# An antibody Fv against a bacterial polymer-forming cytoskeletal protein

A phenylalanine in a loop of the target, a bacterial polymer-forming cytoskeletal protein, lay among aromatic side chains from both chains of the starting antibody Fv. All structures and binding outcomes described here were computed, not measured in the laboratory.

Target sequence: MPKKTVVGEFEGNKFVLENTWLSGAKLFHGGELVASNSEQFALDKNKAIMSAKVMIGEVERLVEVFAYAIFTVKLQIRIDGKKIAGDKL

Starting Fv: VH: EVQLVESGGGLVQPGGSLRLSCATSGFTSKVSYTSWVRQPPGKALEWLGFIAKNKKRQTTEYSASVKGRFSISRDNSQSILYLQMNTLRAEDSATYYCARLNLEIFNLAYWGQGTSVTVSS VL: DIVMTQSPSSLAVSAGEKVTMSCKSSQSLLDIGADINALAWYQQKPGQSPKLLIYWASTRASGVPDRFTGSGSGTDFTLTINGVQAEDLAVYYCKQSLSAYTFGGGTKLELK

Residues are numbered sequentially along each chain, not by an antibody scheme. That phenylalanine, target F71, met heavy-chain W47 and F50 and light-chain A100 and Y101. The heavy chain also covered target F41 and L43, while CDR-L1 lay along the target's N-terminal segment. Each variant was made from, and compared with, the best design so far, termed the incumbent.

## The F71 loop and its surroundings

The first substitution, light-chain Y101F, removed the hydroxyl from a CDR-L3 tyrosine resting on target F71. The predicted outcome for binding was essentially no change, and the starting design remained the incumbent. Phenylalanine kept the contact, suggesting that the hydroxyl contributed little.

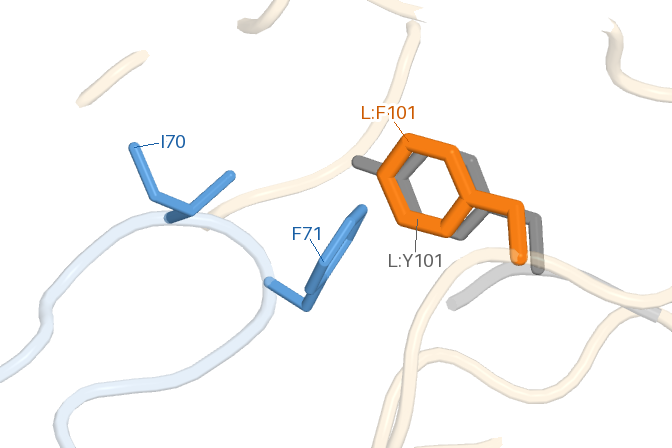
Light-chain Y101F beside target I70 and F71, with the old side chain gray, the new one orange and target residues blue. Here and below, any dashes link polar atoms that lie close in one sampled model; the text follows the consensus of the predictions, so the two can differ.

Heavy-chain R57Y/L101R replaced a CDR-H2 arginine, salt-bridged to target D44 but close to K47, and a CDR-H3 leucine that grazed target I70. The pair was expected to strengthen the complex and became the incumbent. Y57 contacted target L43 and hydrogen-bonded to K47, while R101 bonded to the target backbone at A69 and I70. Relieved charge repulsion or the new bonds may have helped, but neither substitution was tested alone.

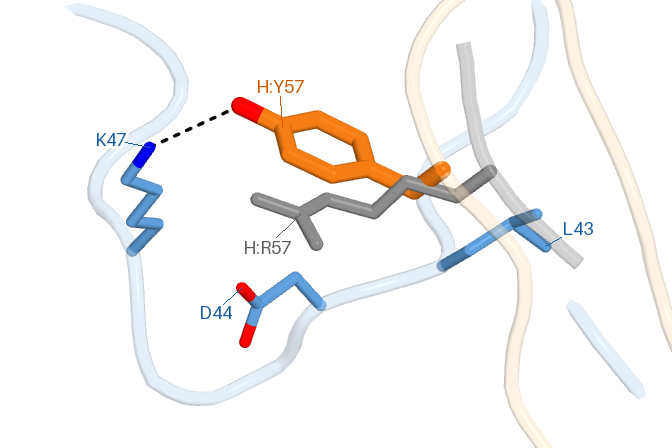
Heavy-chain R57Y with target L43, D44 and K47.

Heavy-chain R101M with light-chain Y101Q altered that backbone-binding arginine and the tyrosine against target F71. The model suggested lower affinity than before. Methionine only brushed target I70, and although glutamine still met F71, light-chain A100 no longer did. Poorer packing around F71 was one possible cause.

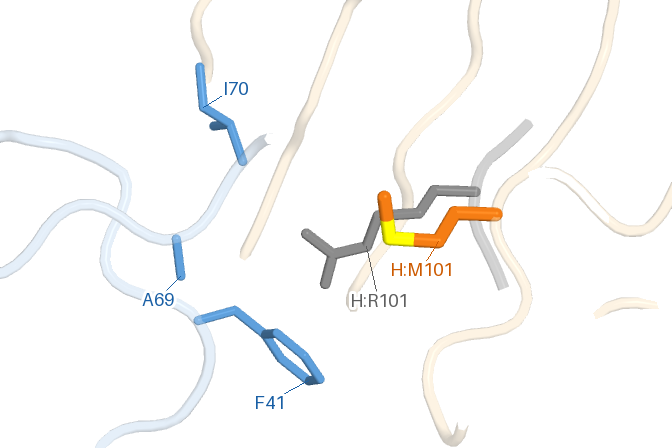
Heavy-chain R101M with target F41, A69 and I70.

## The N-terminal segment and the A69–I70 backbone

Light-chain G33L/S97A changed a CDR-L1 glycine, paired backbone to backbone with target T5, and a CDR-L3 serine at the fringe of target F71 and T72. Modelled in complex, the variant seemed a weaker binder. Leucine kept the T5 bond and leaned on target K4, which lost its packing with light-chain D31; alanine remained peripheral. Crowding at K4 was plausible, though the substitutions were not separated.

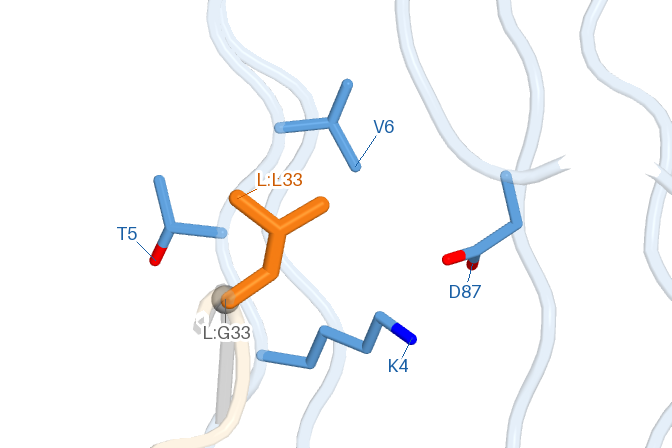
Light-chain G33L with target K4, T5, V6 and D87.

Light-chain D31A/W56Y replaced a CDR-L1 aspartate, salt-bridged to target K4 though near D87, and a CDR-L2 tryptophan covering target M1 and P2. With both in place, predicted binding was far weaker than for the incumbent. Alanine scarcely reached K4, tyrosine retained only P2, and heavy-chain E104 lost its backbone bond to target M1. Either substitution could have loosened the hold on the N-terminus.

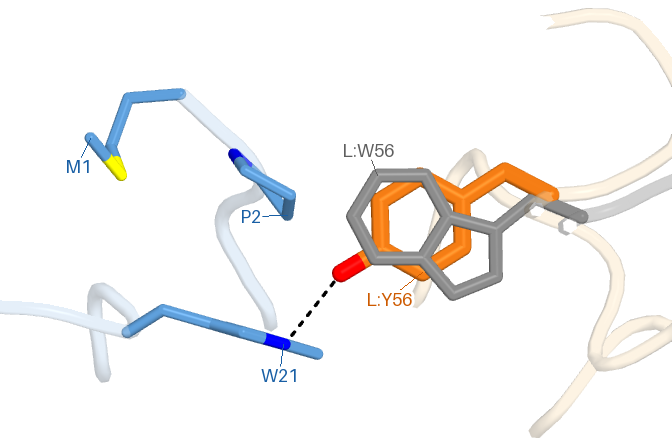
Light-chain W56Y with target M1, P2 and W21.

Heavy-chain R101P removed only the arginine bonded to target A69 and I70. The computed outcome was no appreciable change in binding, so the incumbent stood. Proline made no lasting target contact, implying that the arginine's hydrogen bonds were dispensable. This pointed tentatively to heavy-chain R57Y and light-chain Y101Q as the influential members of their earlier pairs.

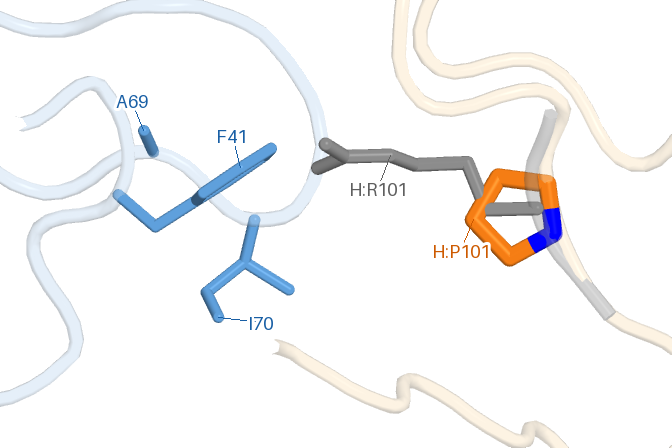
Heavy-chain R101P with target F41, A69 and I70.

Light-chain D31A was then tried alone, removing the carboxylate paired with target K4. It was expected to weaken the complex greatly. Alanine hardly touched K4, and a new bond from the backbone of light-chain I32 to that lysine evidently did not compensate. The salt bridge appeared to outweigh any repulsion from target D87.

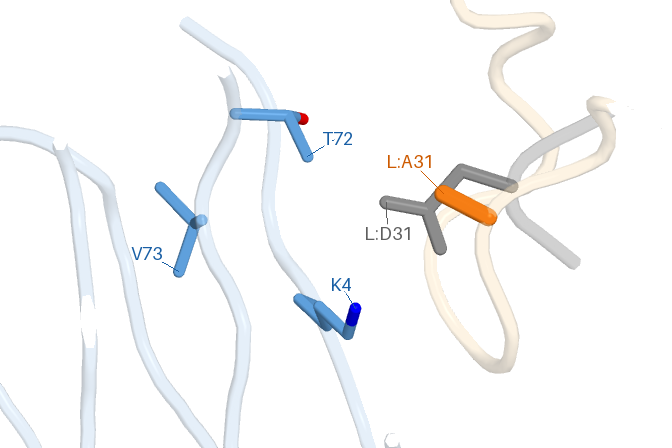
Light-chain D31A with target K4, T72 and V73.

Light-chain G33P put a rigid ring in place of the glycine bonded to target T5. The model suggested that this lowered affinity. A backbone bond to T5 persisted and proline touched target K4, but heavy-chain L103 and E104 lost contact with target W21, and E104 lost its bond to M1. A constrained CDR-L1 may have shifted the fit elsewhere.

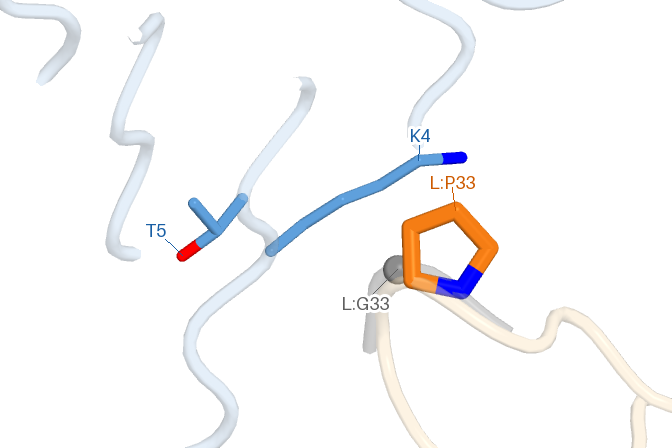
Light-chain G33P with target K4 and T5.

Light-chain D31Y exchanged the acidic partner of target K4 for an aromatic residue. The modelled variant appeared to be a much weaker binder. Tyrosine spread across target K4, W21, T72 and V73 and bonded to the V73 backbone, but the salt bridge was gone. Broader contact apparently could not replace charge pairing.

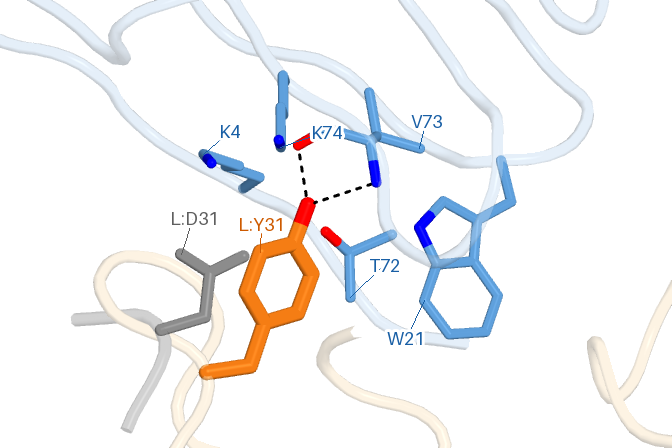
Light-chain D31Y with target K4, W21, T72, V73 and K74.

## CDR-L3 and CDR-H3

Light-chain L98E introduced an acid at a CDR-L3 position whose backbone already bonded to target K74. With it in place, predicted binding was stronger, and the variant became the incumbent. Glutamate preserved that bond and added a salt bridge to K74, while light-chain S97 settled against target F71. Pairing with a lysine already held nearby probably explained the gain.

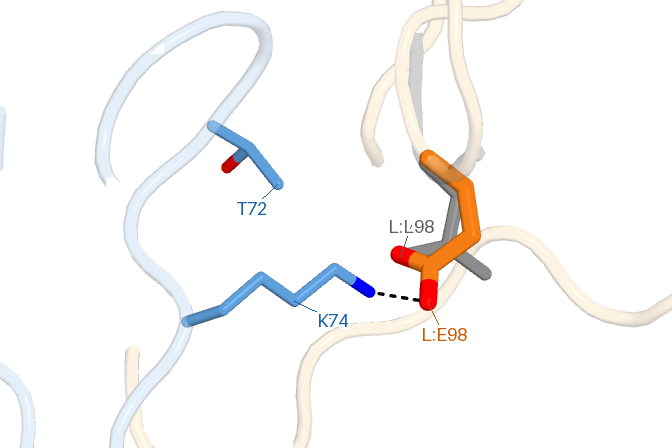
Light-chain L98E with target T72 and K74.

Heavy-chain R101F with light-chain A100L replaced the arginine at target A69 and I70 and enlarged a CDR-L3 alanine touching F71. The predicted outcome was a steep decline. Phenylalanine merely skimmed target F41 and I70; leucine met F71, but heavy-chain F106 no longer did. Since proline had been tolerated in place of the arginine, excess bulk at either position seemed likelier than lost hydrogen bonds.

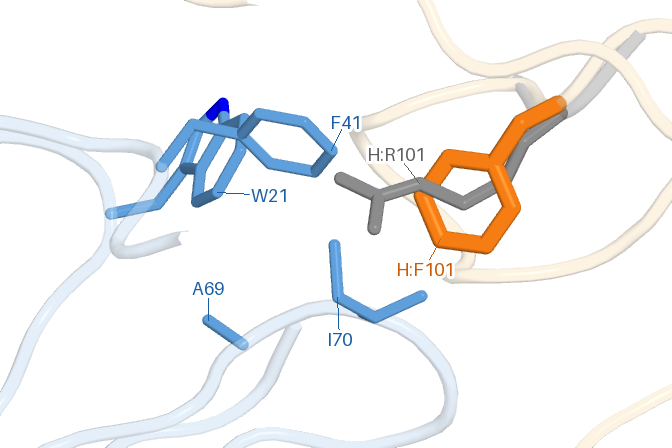
Heavy-chain R101F with target W21, F41, A69 and I70.

Heavy-chain F106Y added a hydroxyl to the CDR-H3 ring lying among target M1, W21 and A69 through V73. It was expected to leave the complex about as stable, and was not retained. Tyrosine kept the same neighbours, suggesting room for the hydroxyl but little use for it.

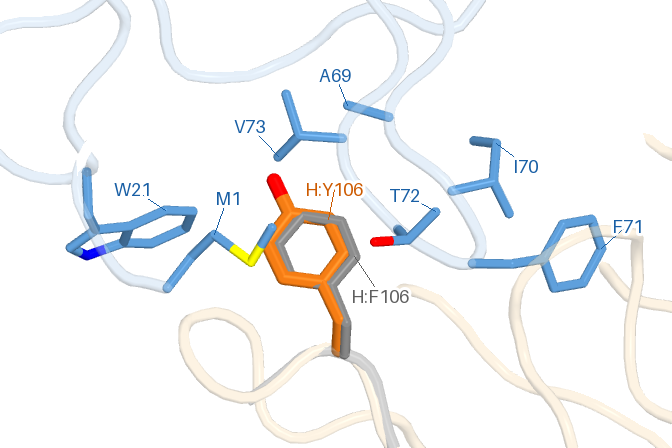
Heavy-chain F106Y with target M1, W21 and A69 through V73.

Heavy-chain L103P with light-chain D31V changed a CDR-H3 leucine against target W21 and F41, and the aspartate paired with K4. The model suggested reduced affinity. Proline had no steady contact, and valine touched K4 without balancing its charge. Lost nonpolar packing and the missing salt bridge could both have contributed.

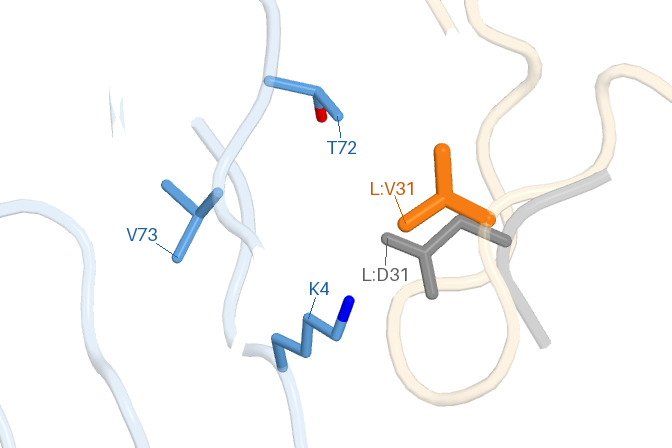
Light-chain D31V with target K4, T72 and V73.

## The CDR-L1 and CDR-H2 flanks

Light-chain G33Y placed a large side chain on the glycine bonded to target T5. In the modelled complex it seemed no different as a binder, and glycine stayed. Tyrosine kept the T5 bond, lay against target K4, T5, V6, G86 and D87, and bonded to the G86 backbone. These contacts may have just offset a cost of replacing glycine, consistent with the leucine and proline variants.

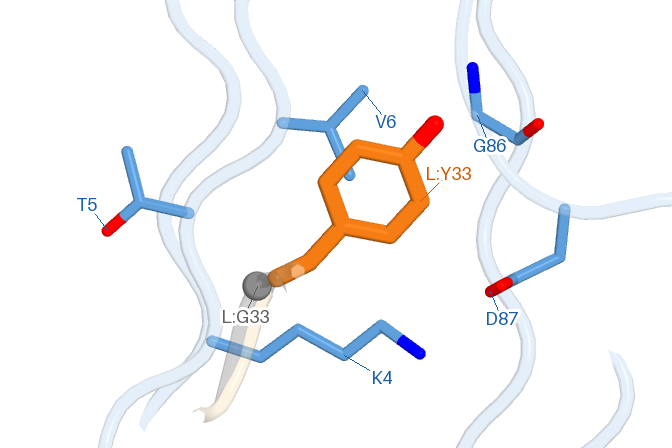
Light-chain G33Y with target K4, T5, V6, G86 and D87.

Heavy-chain N54V with light-chain A38N replaced a CDR-H2 asparagine, which bonded to the target F41 backbone and touched L43, and a CDR-L1 alanine lacking stable target contact. With both in place, computed binding was stronger, giving a new incumbent. Valine nestled against F41 and L43, while N38 touched and hydrogen-bonded to target T72. Heavy-chain K55 took over from K56 in pairing with target E39, and heavy-chain Y57 lost its contacts with target L43 and K47. Each substitution plausibly suited its surroundings, one nonpolar and one polar, but the credit could not be divided.

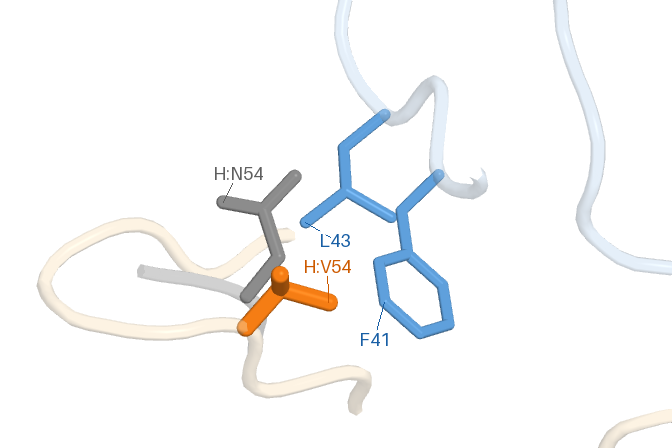
Heavy-chain N54V with target F41 and L43.

Light-chain N38Y/E98L altered the partners of target T72 and K74. The pair was expected to weaken the complex severely. Tyrosine touched T72 without a hydrogen bond, and leucine kept only the backbone bond to K74. Undoing the favourable glutamate probably explained part of the loss, and tyrosine may have added to it.

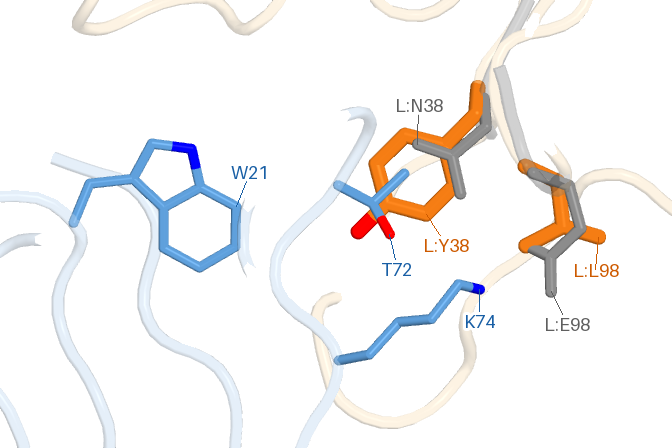
Light-chain N38Y/E98L with target W21, T72 and K74.

Heavy-chain T59N with light-chain D31W replaced a CDR-H2 threonine against target L43 and the aspartate paired with K4. The model suggested far lower affinity. Asparagine bonded to target Y68 and the L43 backbone, while tryptophan contacted target P2, K4 and V73 and bonded to the V73 backbone. Heavy-chain E104 lost its bonds to target M1. As in the other variants lacking light-chain D31, the missing salt bridge was the likeliest cause, although T59N was not isolated.

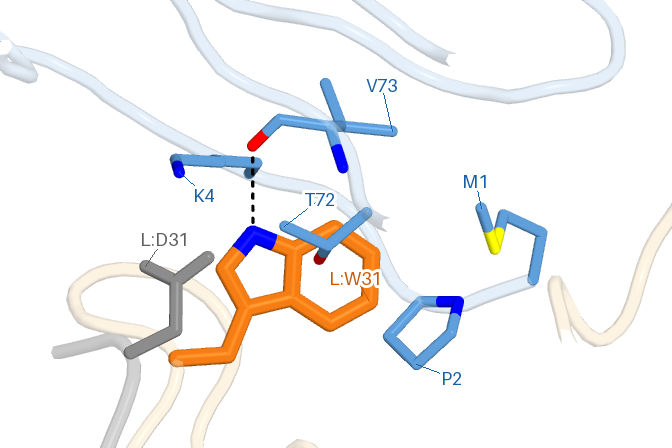
Light-chain D31W with target M1, P2, K4, T72 and V73.

## The interface as a whole

The best design combined heavy-chain N54V/R57Y/L101R with light-chain A38N/L98E. It was predicted to bind far better than the starting Fv, and its interface was modelled with confidence.

Final Fv: VH: EVQLVESGGGLVQPGGSLRLSCATSGFTSKVSYTSWVRQPPGKALEWLGFIAKVKKYQTTEYSASVKGRFSISRDNSQSILYLQMNTLRAEDSATYYCARRNLEIFNLAYWGQGTSVTVSS VL: DIVMTQSPSSLAVSAGEKVTMSCKSSQSLLDIGADINNLAWYQQKPGQSPKLLIYWASTRASGVPDRFTGSGSGTDFTLTINGVQAEDLAVYYCKQSESAYTFGGGTKLELK

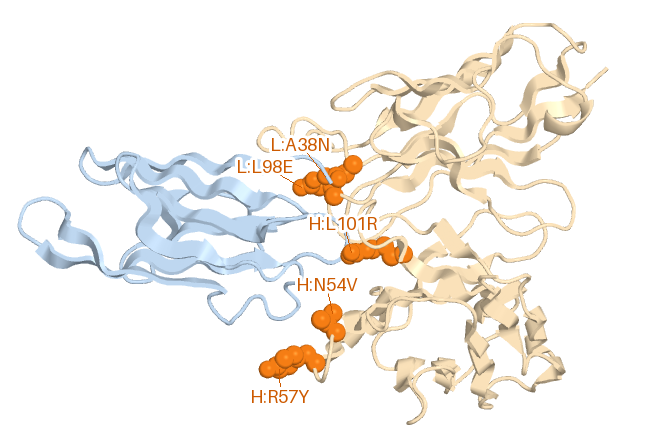
The final complex, with the target pale blue, the binder pale orange and side chains differing from the start as orange spheres.

The predictions favoured a nonpolar centre flanked by acids facing the target's lysines. The clearest preferences were aspartate at light-chain 31 for target K4 and glutamate at light-chain 98 for K74. Around the target's F71 loop, either phenylalanine or tyrosine served at light-chain 101 and heavy-chain 106; heavy-chain W47 and F50 also lined this site but were never varied. Heavy-chain V54 against target F41 and L43 was favoured jointly with the hydrogen-bonding light-chain N38 at target T72. Heavy-chain Y57 and R101 were likewise favoured as a pair, although Y57 did not keep its contacts and R101 could give way to proline.

The predictions argued against uncharged residues at light-chain 31 and proline at light-chain 33, where nothing tried surpassed glycine. Less certainly, because the evidence came from paired substitutions, they discouraged added bulk at light-chain 38 and 100, loss of the ring at light-chain 101, and smaller residues at light-chain 56 and heavy-chain 103. Overall, they rewarded matching the target's charge and polarity more than enlarging the area of contact.